An arginine on a strand of the target, a DUF504 domain-containing protein from the DPANN group, stood out at the binding site: in the starting nanobody complex, framework and CDR3 side chains converged on it. Around it lay aromatic and aliphatic side chains and further positive charges.

Target sequence: MISIKDLLSRIRWDKNLNSEDYALYYFDRISKTLKKIRCSDIERVEGNFIIIKQQGKEISIPLHRIRRVEEEGVIVWQR

Starting nanobody: QVKLQESGGGLVQPGGSLRLSCASSVPISTLGIMGWYRQAPGKQRELVAGIWDDGTTEYADSVKGRFTISRDDAKNTVFLQMNSLTTEDTAVYYCNAMGVEGLDVNDYWGQGTQVTVSS

A model of the two together, with the target as the first chain:
Amino acid sequence: MISIKDLLSRIRWDKNLNSEDYALYYFDRISKTLKKIRCSDIERVEGNFIIIKQQGKEISIPLHRIRRVEEEGVIVWQR
Amino acid sequence: QVKLQESGGGLVQPGGSLRLSCASSVPISTLGIMGWYRQAPGKQRELVAGIWDDGTTEYADSVKGRFTISRDDAKNTVFLQMNSLTTEDTAVYYCNAMGVEGLDVNDYWGQGTQVTVSS
């Protein structure tokens, strides 16, 4: 199975893929809930974190908190 | 051990309706997100509808306006009302839950229930 880091790199840089088609489920330890974002919401990847922007603030999400990635609803990766 | 049991599948004519149920062995209030996926022959398993612990719902574009997901916490059950069915809805439907236990997230699947839409 491809690593989450390699998968995200493909989604972001492969011009044949559309990041809007990819949904990412992660565990938010602060709210203790599962959350869903689009891979197009990712500003950048720094080390073992993804950085997203919400309401003018940057939020960092550790890669190990990512649980599932879906391409147009199809599960393409899960932990 | 969380157990999920689907029911309500069957054979139905195009234009018909079915209601699927997914009963949980634990209170569904302890599960963060529940939903329905389906897998047609030769295809990958795909999301149909999801429902979050706060009641927020989501739907695949192909089912919007025809399917409704709901939950009944008193019965520990999630439902999928499927209306205006077409042959393209034929699949095995699986109940899924992602439950949070402390800092761990666990993924639970039911055995699946067959829905066949055929004239």
């Amino acid at each position: 199975m491809i690593s989450i880091k390699d998968l995200l790199s493909r989604i972001r840089w492969d011009k044949n893929l559309n990041s809007e088609d990819y949904a990412l489920y992660y565990f938010d330890r602060i709210s203790k809930t599962l959350k869903k974002i689009r891979c197009s919401d990712i500003e950048r990847v720094e080390g073992n974190f993804i950085i997203i922007k919400q309401q003018g603030k940057e939020i960092s999400i550790p890669l190990h908190r990512i649980r599932r990635v879906e391409e147009e609803g199809v599960i393409v990766w899960q932990r | 051990q969380v157990k999920l049991q689907e029911s309500g599948g069957g054979l139905v004519q195009p234009g018909g309706s079915l209601r699927l149920s997914c009963a949980s062995s634990v209170p569904i209030s302890t599960l963060g997100i529940m939903g329905w996926y389906r897998q047609a022959p030769g295809k990958q398993r795909e999301l149909v509808a999801g429902i979050w612990d706060d009641g927020t719902t989501e739907y695949a574009d192909s089912v919007k306006g025809r399917f409704t997901i709901s939950r009944d916490d008193a019965k520990n059950t999630v439902f999928l009302q499927m209306n205006s069915l077409t042959t393209e809805d034929t699949a095995v439907y699986y109940c899924n839950a992602m439950g949070v236990e402390g800092l761990d997230v666990n993924d639970y699947w039911g055995q699946g229930t067959q829905v066949t839409v055929s004239s």

Residues are numbered sequentially along each chain, not by an antibody scheme. All structures and binding effects here came from computation, not experiment.

The arginine, target R68, formed hydrogen bonds with binder Y37 and N96 and a salt bridge with binder D107. Nearby, the binder's CDR loops covered target Y25, F27 and L34, while its framework lay against target E70 and G73 to I75. Each variant was made from the best design so far, called the template, and compared with it. All changes refer to the binder.

## Variant 1: E58V/D107N

E58V/D107N scored far below the starting design. E58 in CDR2 had formed a salt bridge with target K36, as D107 in CDR3 had with target R68, and the variant could not be placed reliably. Removing negative charge opposite a basic surface was a plausible cause, although neither change was tested alone.

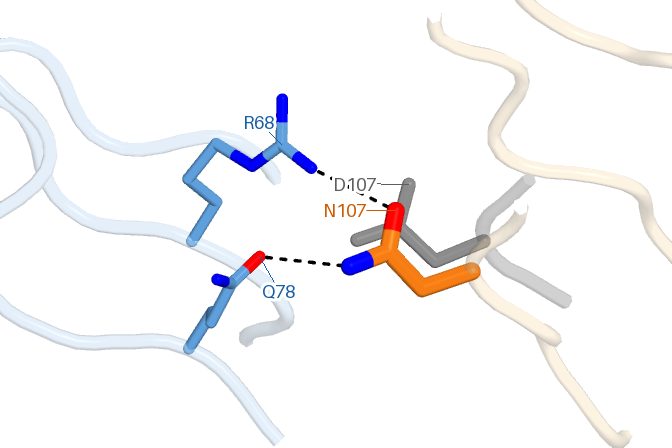
D107N near target R68 and Q78, with the old side chain in gray, the new one in orange and target residues in blue. Throughout, dashed lines are the polar contacts of just the one model drawn; a bond that most other predictions lack is treated as absent in the text.

## Variant 2: G102M

G102M, in CDR3, gave a better predicted binder and became the template. The glycine had grazed target F27, and the methionine only brushed target R29, so direct contact explained little. Elsewhere, binder W52 gained a hydrogen bond to the backbone of target L34, and binder G99 and D107 engaged target R67, while V100 and V105 lost some hydrophobic contact. The benefit may have come from a shift in the loop.

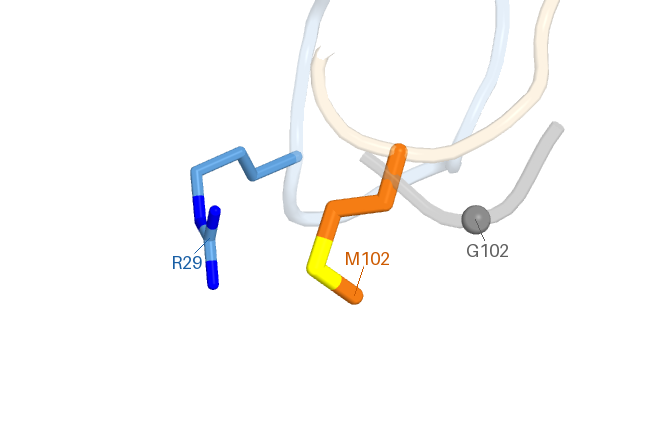
G102M beside target R29.

## Variant 3: G32Q/D53I

With G32Q/D53I, the nanobody was more likely to bind, by the model, and both changes were carried forward. In CDR1, G32 had scarcely reached target L34, whereas glutamine lay against target T33 and L34 and hydrogen-bonded to the L34 backbone. Binder W52 gave up its own bond to that backbone and settled against target Y25 and L34, where binder I33 lost contact. Position 53 in CDR2 made no lasting contact in either form, so glutamine seemed the likelier contributor.

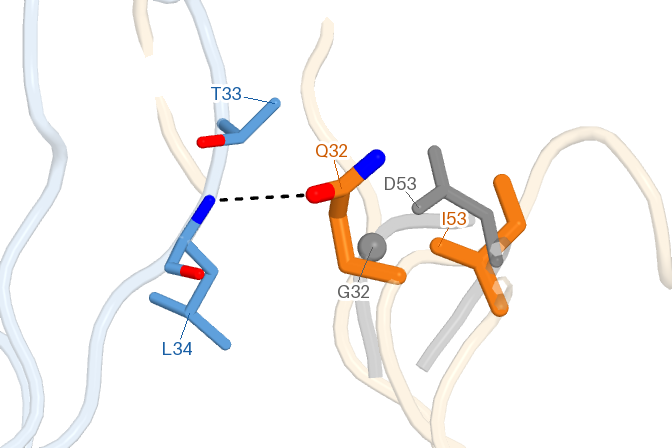
G32Q/D53I with target T33 and L34.

## Variant 4: N96E/L103W

The CDR3 pair N96E/L103W was a much poorer predicted binder than the template. N96 had hydrogen-bonded to target R68, and L103 had rested on target F27 and K32. No dependable complex emerged. Although glutamate can pair with arginine, it may have fitted badly so close to binder D107, or tryptophan may have been too bulky.

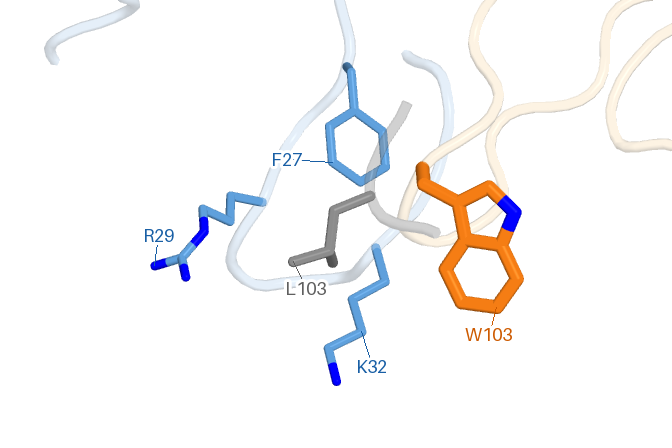
L103W near target F27, R29 and K32, with the variant laid onto the earlier design's pose.

## Variant 5: T30S

T30S scored about level with the template and was not adopted. Neither threonine nor serine at this CDR1 position held a contact with the target, consistent with the loss of a methyl group making little difference.

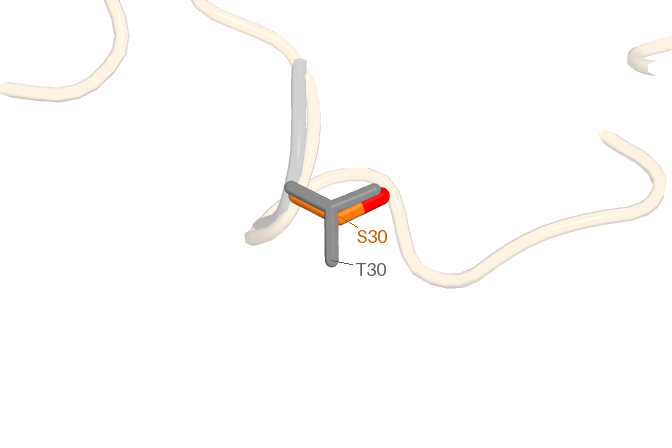
T30S, with no target residue close enough to be drawn.

## Variant 6: I33L/N96T

I33L/N96T made binding less likely, by the model. In CDR1, leucine lay against target Y25 and L34, improving on the isoleucine's marginal contact, and binder D107 gained a salt bridge with target R67. Threonine at 96, however, lost the asparagine's hydrogen bond to target R68 and hardly reached it. That loss may have outweighed the gains.

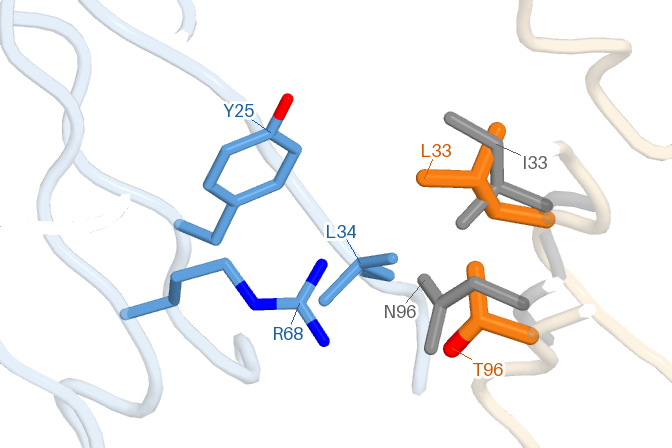
I33L/N96T with target Y25, L34 and R68.

## Variant 7: M98R

M98R, in CDR3, scored far below the template. The methionine had lain among target Y25, L34 and R68, and with arginine there the binding mode became uncertain. The change probably placed a charge in a largely nonpolar contact, next to an arginine that would repel it.

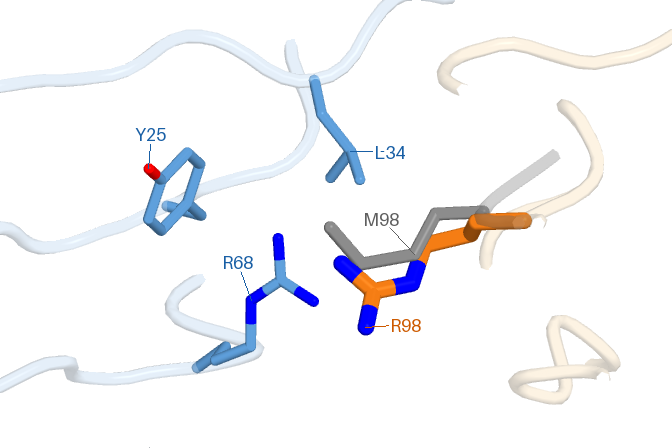
M98R among target Y25, L34 and R68.

## Variant 8: W52E/V100W

By the model, W52E/V100W was far less likely to bind. W52 in CDR2 had covered target Y25, L34 and K36, and V100 in CDR3 had touched target F27. The variant had no well-defined position on the target. Glutamate could not supply the tryptophan's broad nonpolar face, and the large ring at 100 may have caused crowding, but these effects were not separated.

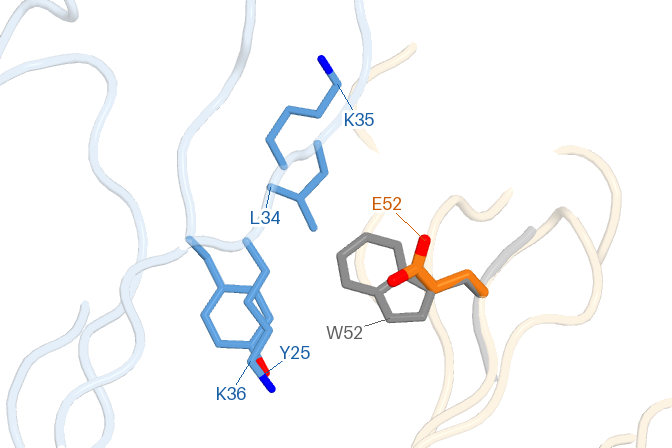
W52E near target Y25, L34, K35 and K36, with the variant laid onto the earlier design's pose.

## Variant 9: Q32S/M98V

A much poorer predicted binder resulted from Q32S/M98V, which shortened side chains in CDR1 and CDR3. Q32 had reached target T33 and the L34 backbone, and M98 had spanned target Y25, L34 and R68. The model found no convincing arrangement for the complex, perhaps because serine and valine lacked the reach for those contacts.

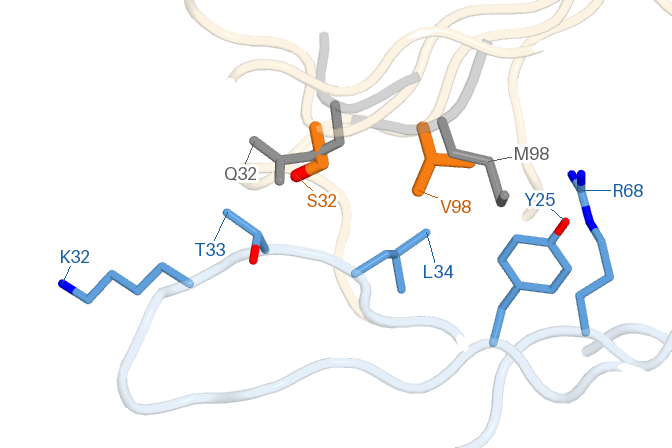
Q32S/M98V with target Y25, K32, T33, L34 and R68.

## Variant 10: Q32V/V105W

Q32V/V105W also scored well below the template, a large drop. Valine at 32 kept contact with target L34 but lost T33 and the hydrogen bond. In CDR3, tryptophan at 105 still met target L34 and R67, but lost the valine's contact with target F27 and its backbone hydrogen bond to R67. Binder W52 also left target L34. The large ring may have pushed the loop out of position.

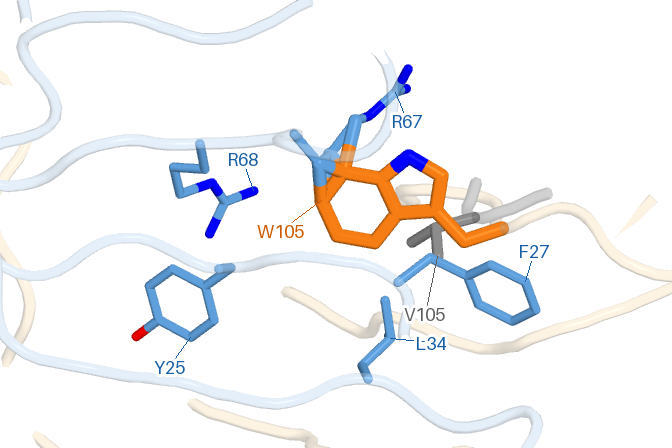
V105W among target Y25, F27, L34, R67 and R68.

## Variant 11: M102G/V105I

M102G/V105I scored above the template and replaced it. Position 102 returned to glycine, with no persistent target contact before or after. Isoleucine at 105 preserved the valine's contacts with target F27, L34 and R67, including the backbone hydrogen bond. Binder I33 regained target L34, and binder L103 drew away from target K32. The slightly larger side chain at 105 may have filled the hydrophobic patch better, although its effect was not isolated.

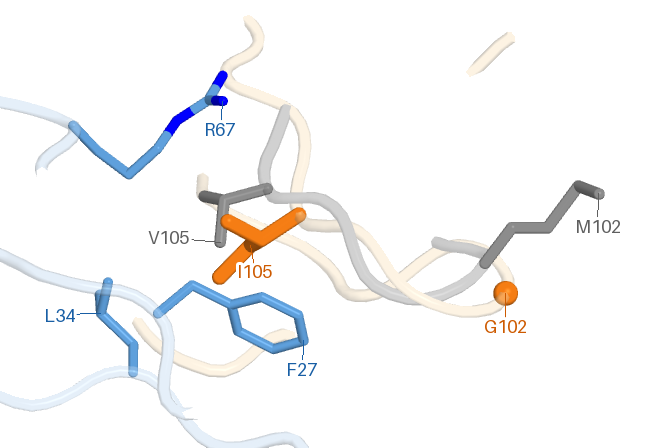
M102G/V105I with target F27, L34 and R67.

## Variant 12: L103I/D107G

L103I/D107G left the nanobody far less likely to bind, by the model. L103 had only skimmed target F27, R29, K32 and R65, while D107 had formed the salt bridge with target R68. Neither replacement kept a stable contact. Loss of the salt bridge seemed the likelier cause, in line with variant 1.

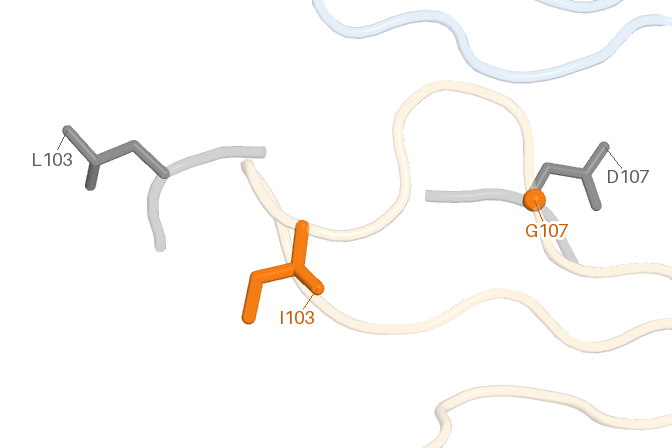
L103I/D107G, with the old binder laid onto the new pose and no target residue close enough to be drawn.

## Variant 13: E58D/I105V

The conservative pair E58D/I105V was a poorer predicted binder. Aspartate kept the salt bridge with target K36, and valine had the same partners as isoleucine. Elsewhere, binder I33 lost target L34 and binder D104 lost a salt bridge with target R67, while W52 and L103 gained contact with target K35 and F27, respectively. The result fitted a preference for isoleucine at 105, but the shorter acid at 58 could also have contributed.

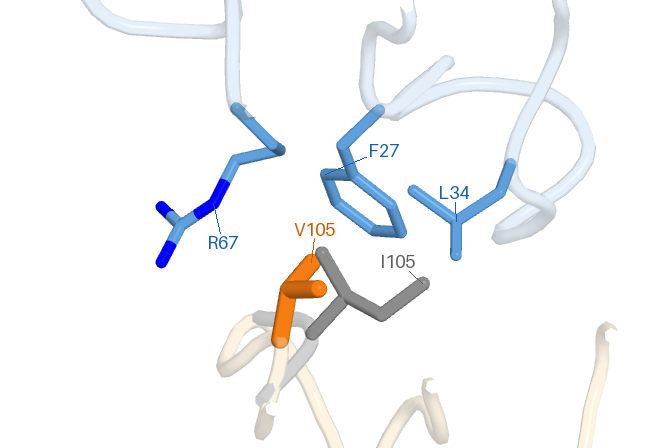
I105V against target F27, L34 and R67.

## Variant 14: Q32A

Q32A scored below the template. Alanine still touched target L34, but lost target T33 and the hydrogen bond to the L34 backbone. A new backbone hydrogen bond from binder L103 to target R65 did not compensate. This single change showed that glutamine itself contributed to the prediction, probably through its length and its amide group.

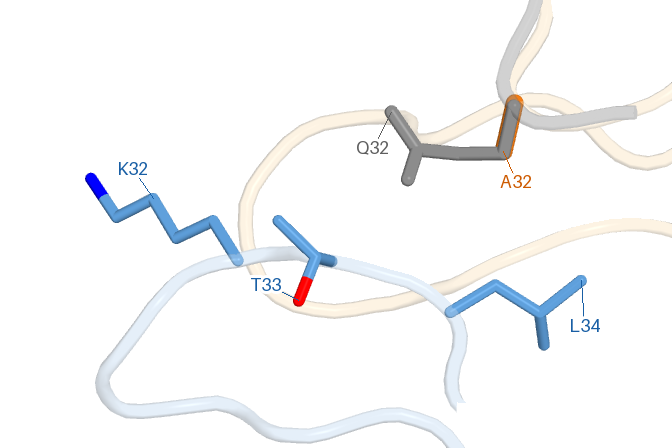
Q32A beside target K32, T33 and L34.

## Variant 15: L103H/D104F

For L103H/D104F, in CDR3, the model made binding less likely. Histidine, much like leucine, made only glancing contact with target F27, R29 and K32. Phenylalanine gave up the salt bridge between D104 and target R67 and found no other partner. Binder V100 gained target T33 as binder I33 lost target L34. The missing acid was a plausible cause of the decline.

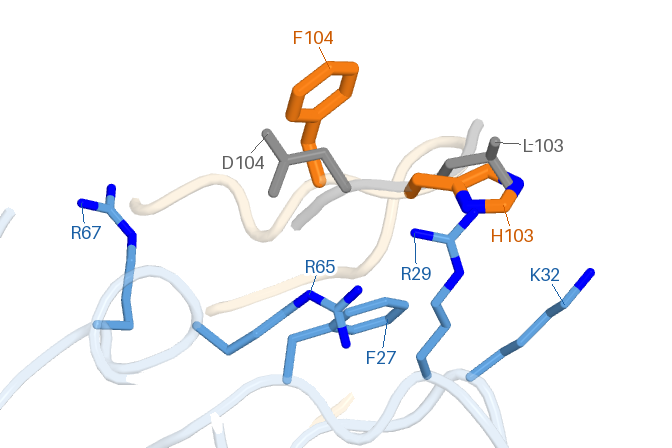
L103H/D104F near target F27, R29, K32, R65 and R67.

## Variant 16: L103D

L103D was neither a better nor a poorer predicted binder, and the template was retained. Where leucine had made only faint contacts, aspartate lay against target R29 and formed both a salt bridge and a backbone hydrogen bond with target R65. These brought no clear gain, possibly because charge pairs at an exposed edge compete with water.

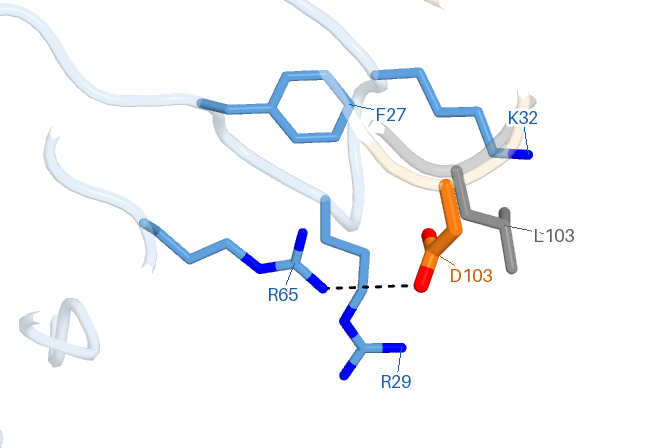
L103D near target F27, R29, K32 and R65.

## Variant 17: G102N/L103R

G102N/L103R scored about the same as the template and was not carried forward. Asparagine, like glycine, stayed clear of the target. Arginine rested on target F27 and made a backbone hydrogen bond to target R65, but brought its charge close to target K32 and R65. Binder M98 and V100 gained contacts, while W52 lost target Y25 and D104 lost its salt bridge. Together with variant 16, this suggested that position 103 tolerated either charge.

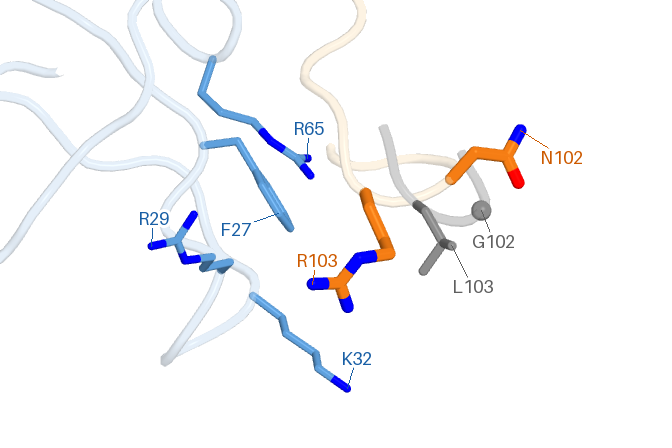
G102N/L103R near target F27, R29, K32 and R65.

## Variant 18: I105W/N106I

The CDR3 changes I105W/N106I produced a far poorer predicted binder. As in variant 10, tryptophan touched target L34 and R67 but lost target F27 and the backbone hydrogen bond to R67. Binder D104 also lost its salt bridge, although I33 gained target Y25. Position 106 had no sustained contact in either form, which pointed to excess bulk at 105 as the likelier problem.

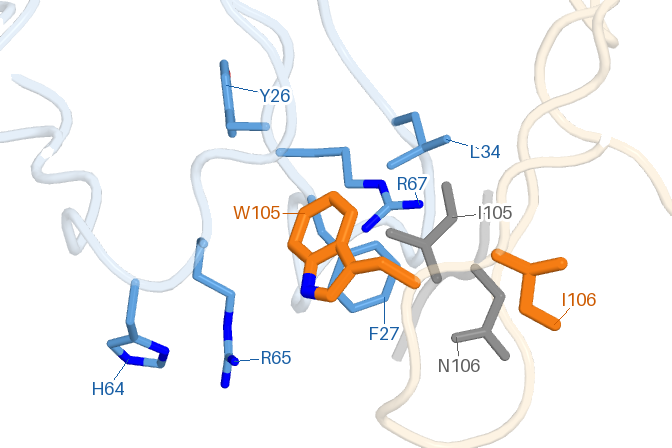
I105W/N106I with target Y26, F27, L34, H64, R65 and R67.

## Variant 19: M98L/D107Y

M98L/D107Y scored far below the template. Leucine kept the methionine's contacts with target L34 and R68. Tyrosine gave up the salt bridge with R68, instead lying against target Q78 and R79 and hydrogen-bonding to the backbone of target R67 and R79. The binder also lost the D104 salt bridge and framework contacts from R45 and E46 to target I75 and V74. The new contacts apparently could not replace the charge pairing and framework fit.

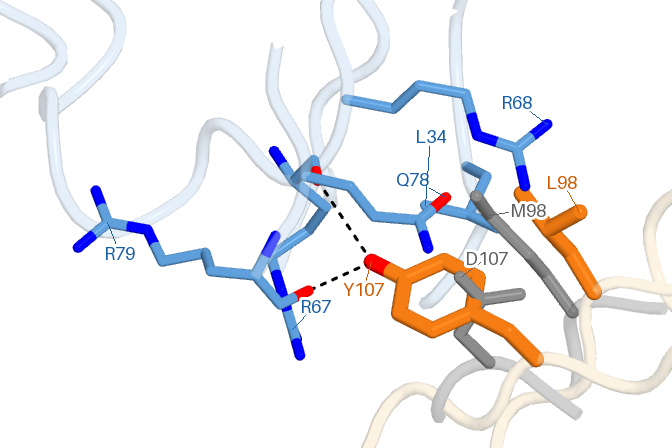
M98L/D107Y with target L34, R67, R68, Q78 and R79.

## The resulting design

The best design overall was variant 11, which differed from the start by G32Q/D53I/V105I. It was a far better predicted binder than the starting nanobody, and its interface was modelled with confidence.

Final sequence: QVKLQESGGGLVQPGGSLRLSCASSVPISTLQIMGWYRQAPGKQRELVAGIWIDGTTEYADSVKGRFTISRDDAKNTVFLQMNSLTTEDTAVYYCNAMGVEGLDINDYWGQGTQVTVSS

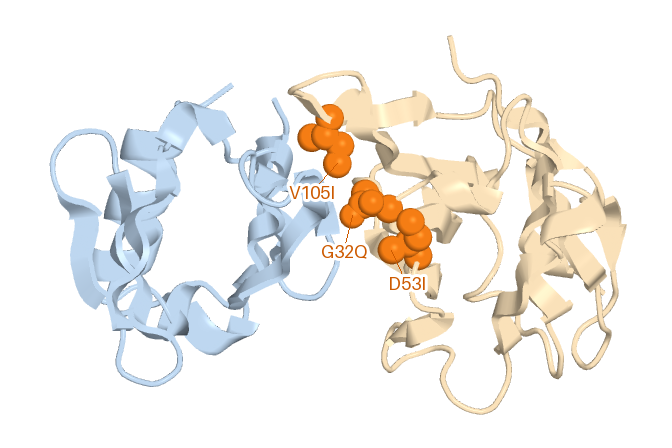
The whole final complex, with the target in pale blue, the binder in pale orange and the side chains that differ from the start as orange spheres.

## What the predictions favored

The predictions favored acidic and polar partners for the target's central basic residues: binder D107 and N96 for target R68, D104 for target R67, and E58 for target K36. Every variant that replaced D107 scored far lower, although each carried a second change. Target R68 also hydrogen-bonded to binder Y37, which with Q44 to L47 and W109 formed a framework contact along target E70 and G73 to I75. That region was never varied.

Over target Y25, F27 and L34, the predictions favored nonpolar side chains of suitable size: the broad ring of W52, a long uncharged residue at 98, and a branched aliphatic one at 105, with isoleucine apparently preferable to valine. At 32, they favored a glutamine able to hydrogen-bond to the backbone of target L34.

The changes to avoid, by the model, were a positive charge at 98, a shorter side chain at 32 and, on the evidence of paired changes, tryptophan at 105 or loss of the partners of target R68. Position 30 accepted serine and position 103 accepted either charge, but even a new salt bridge at that edge did not improve predicted binding.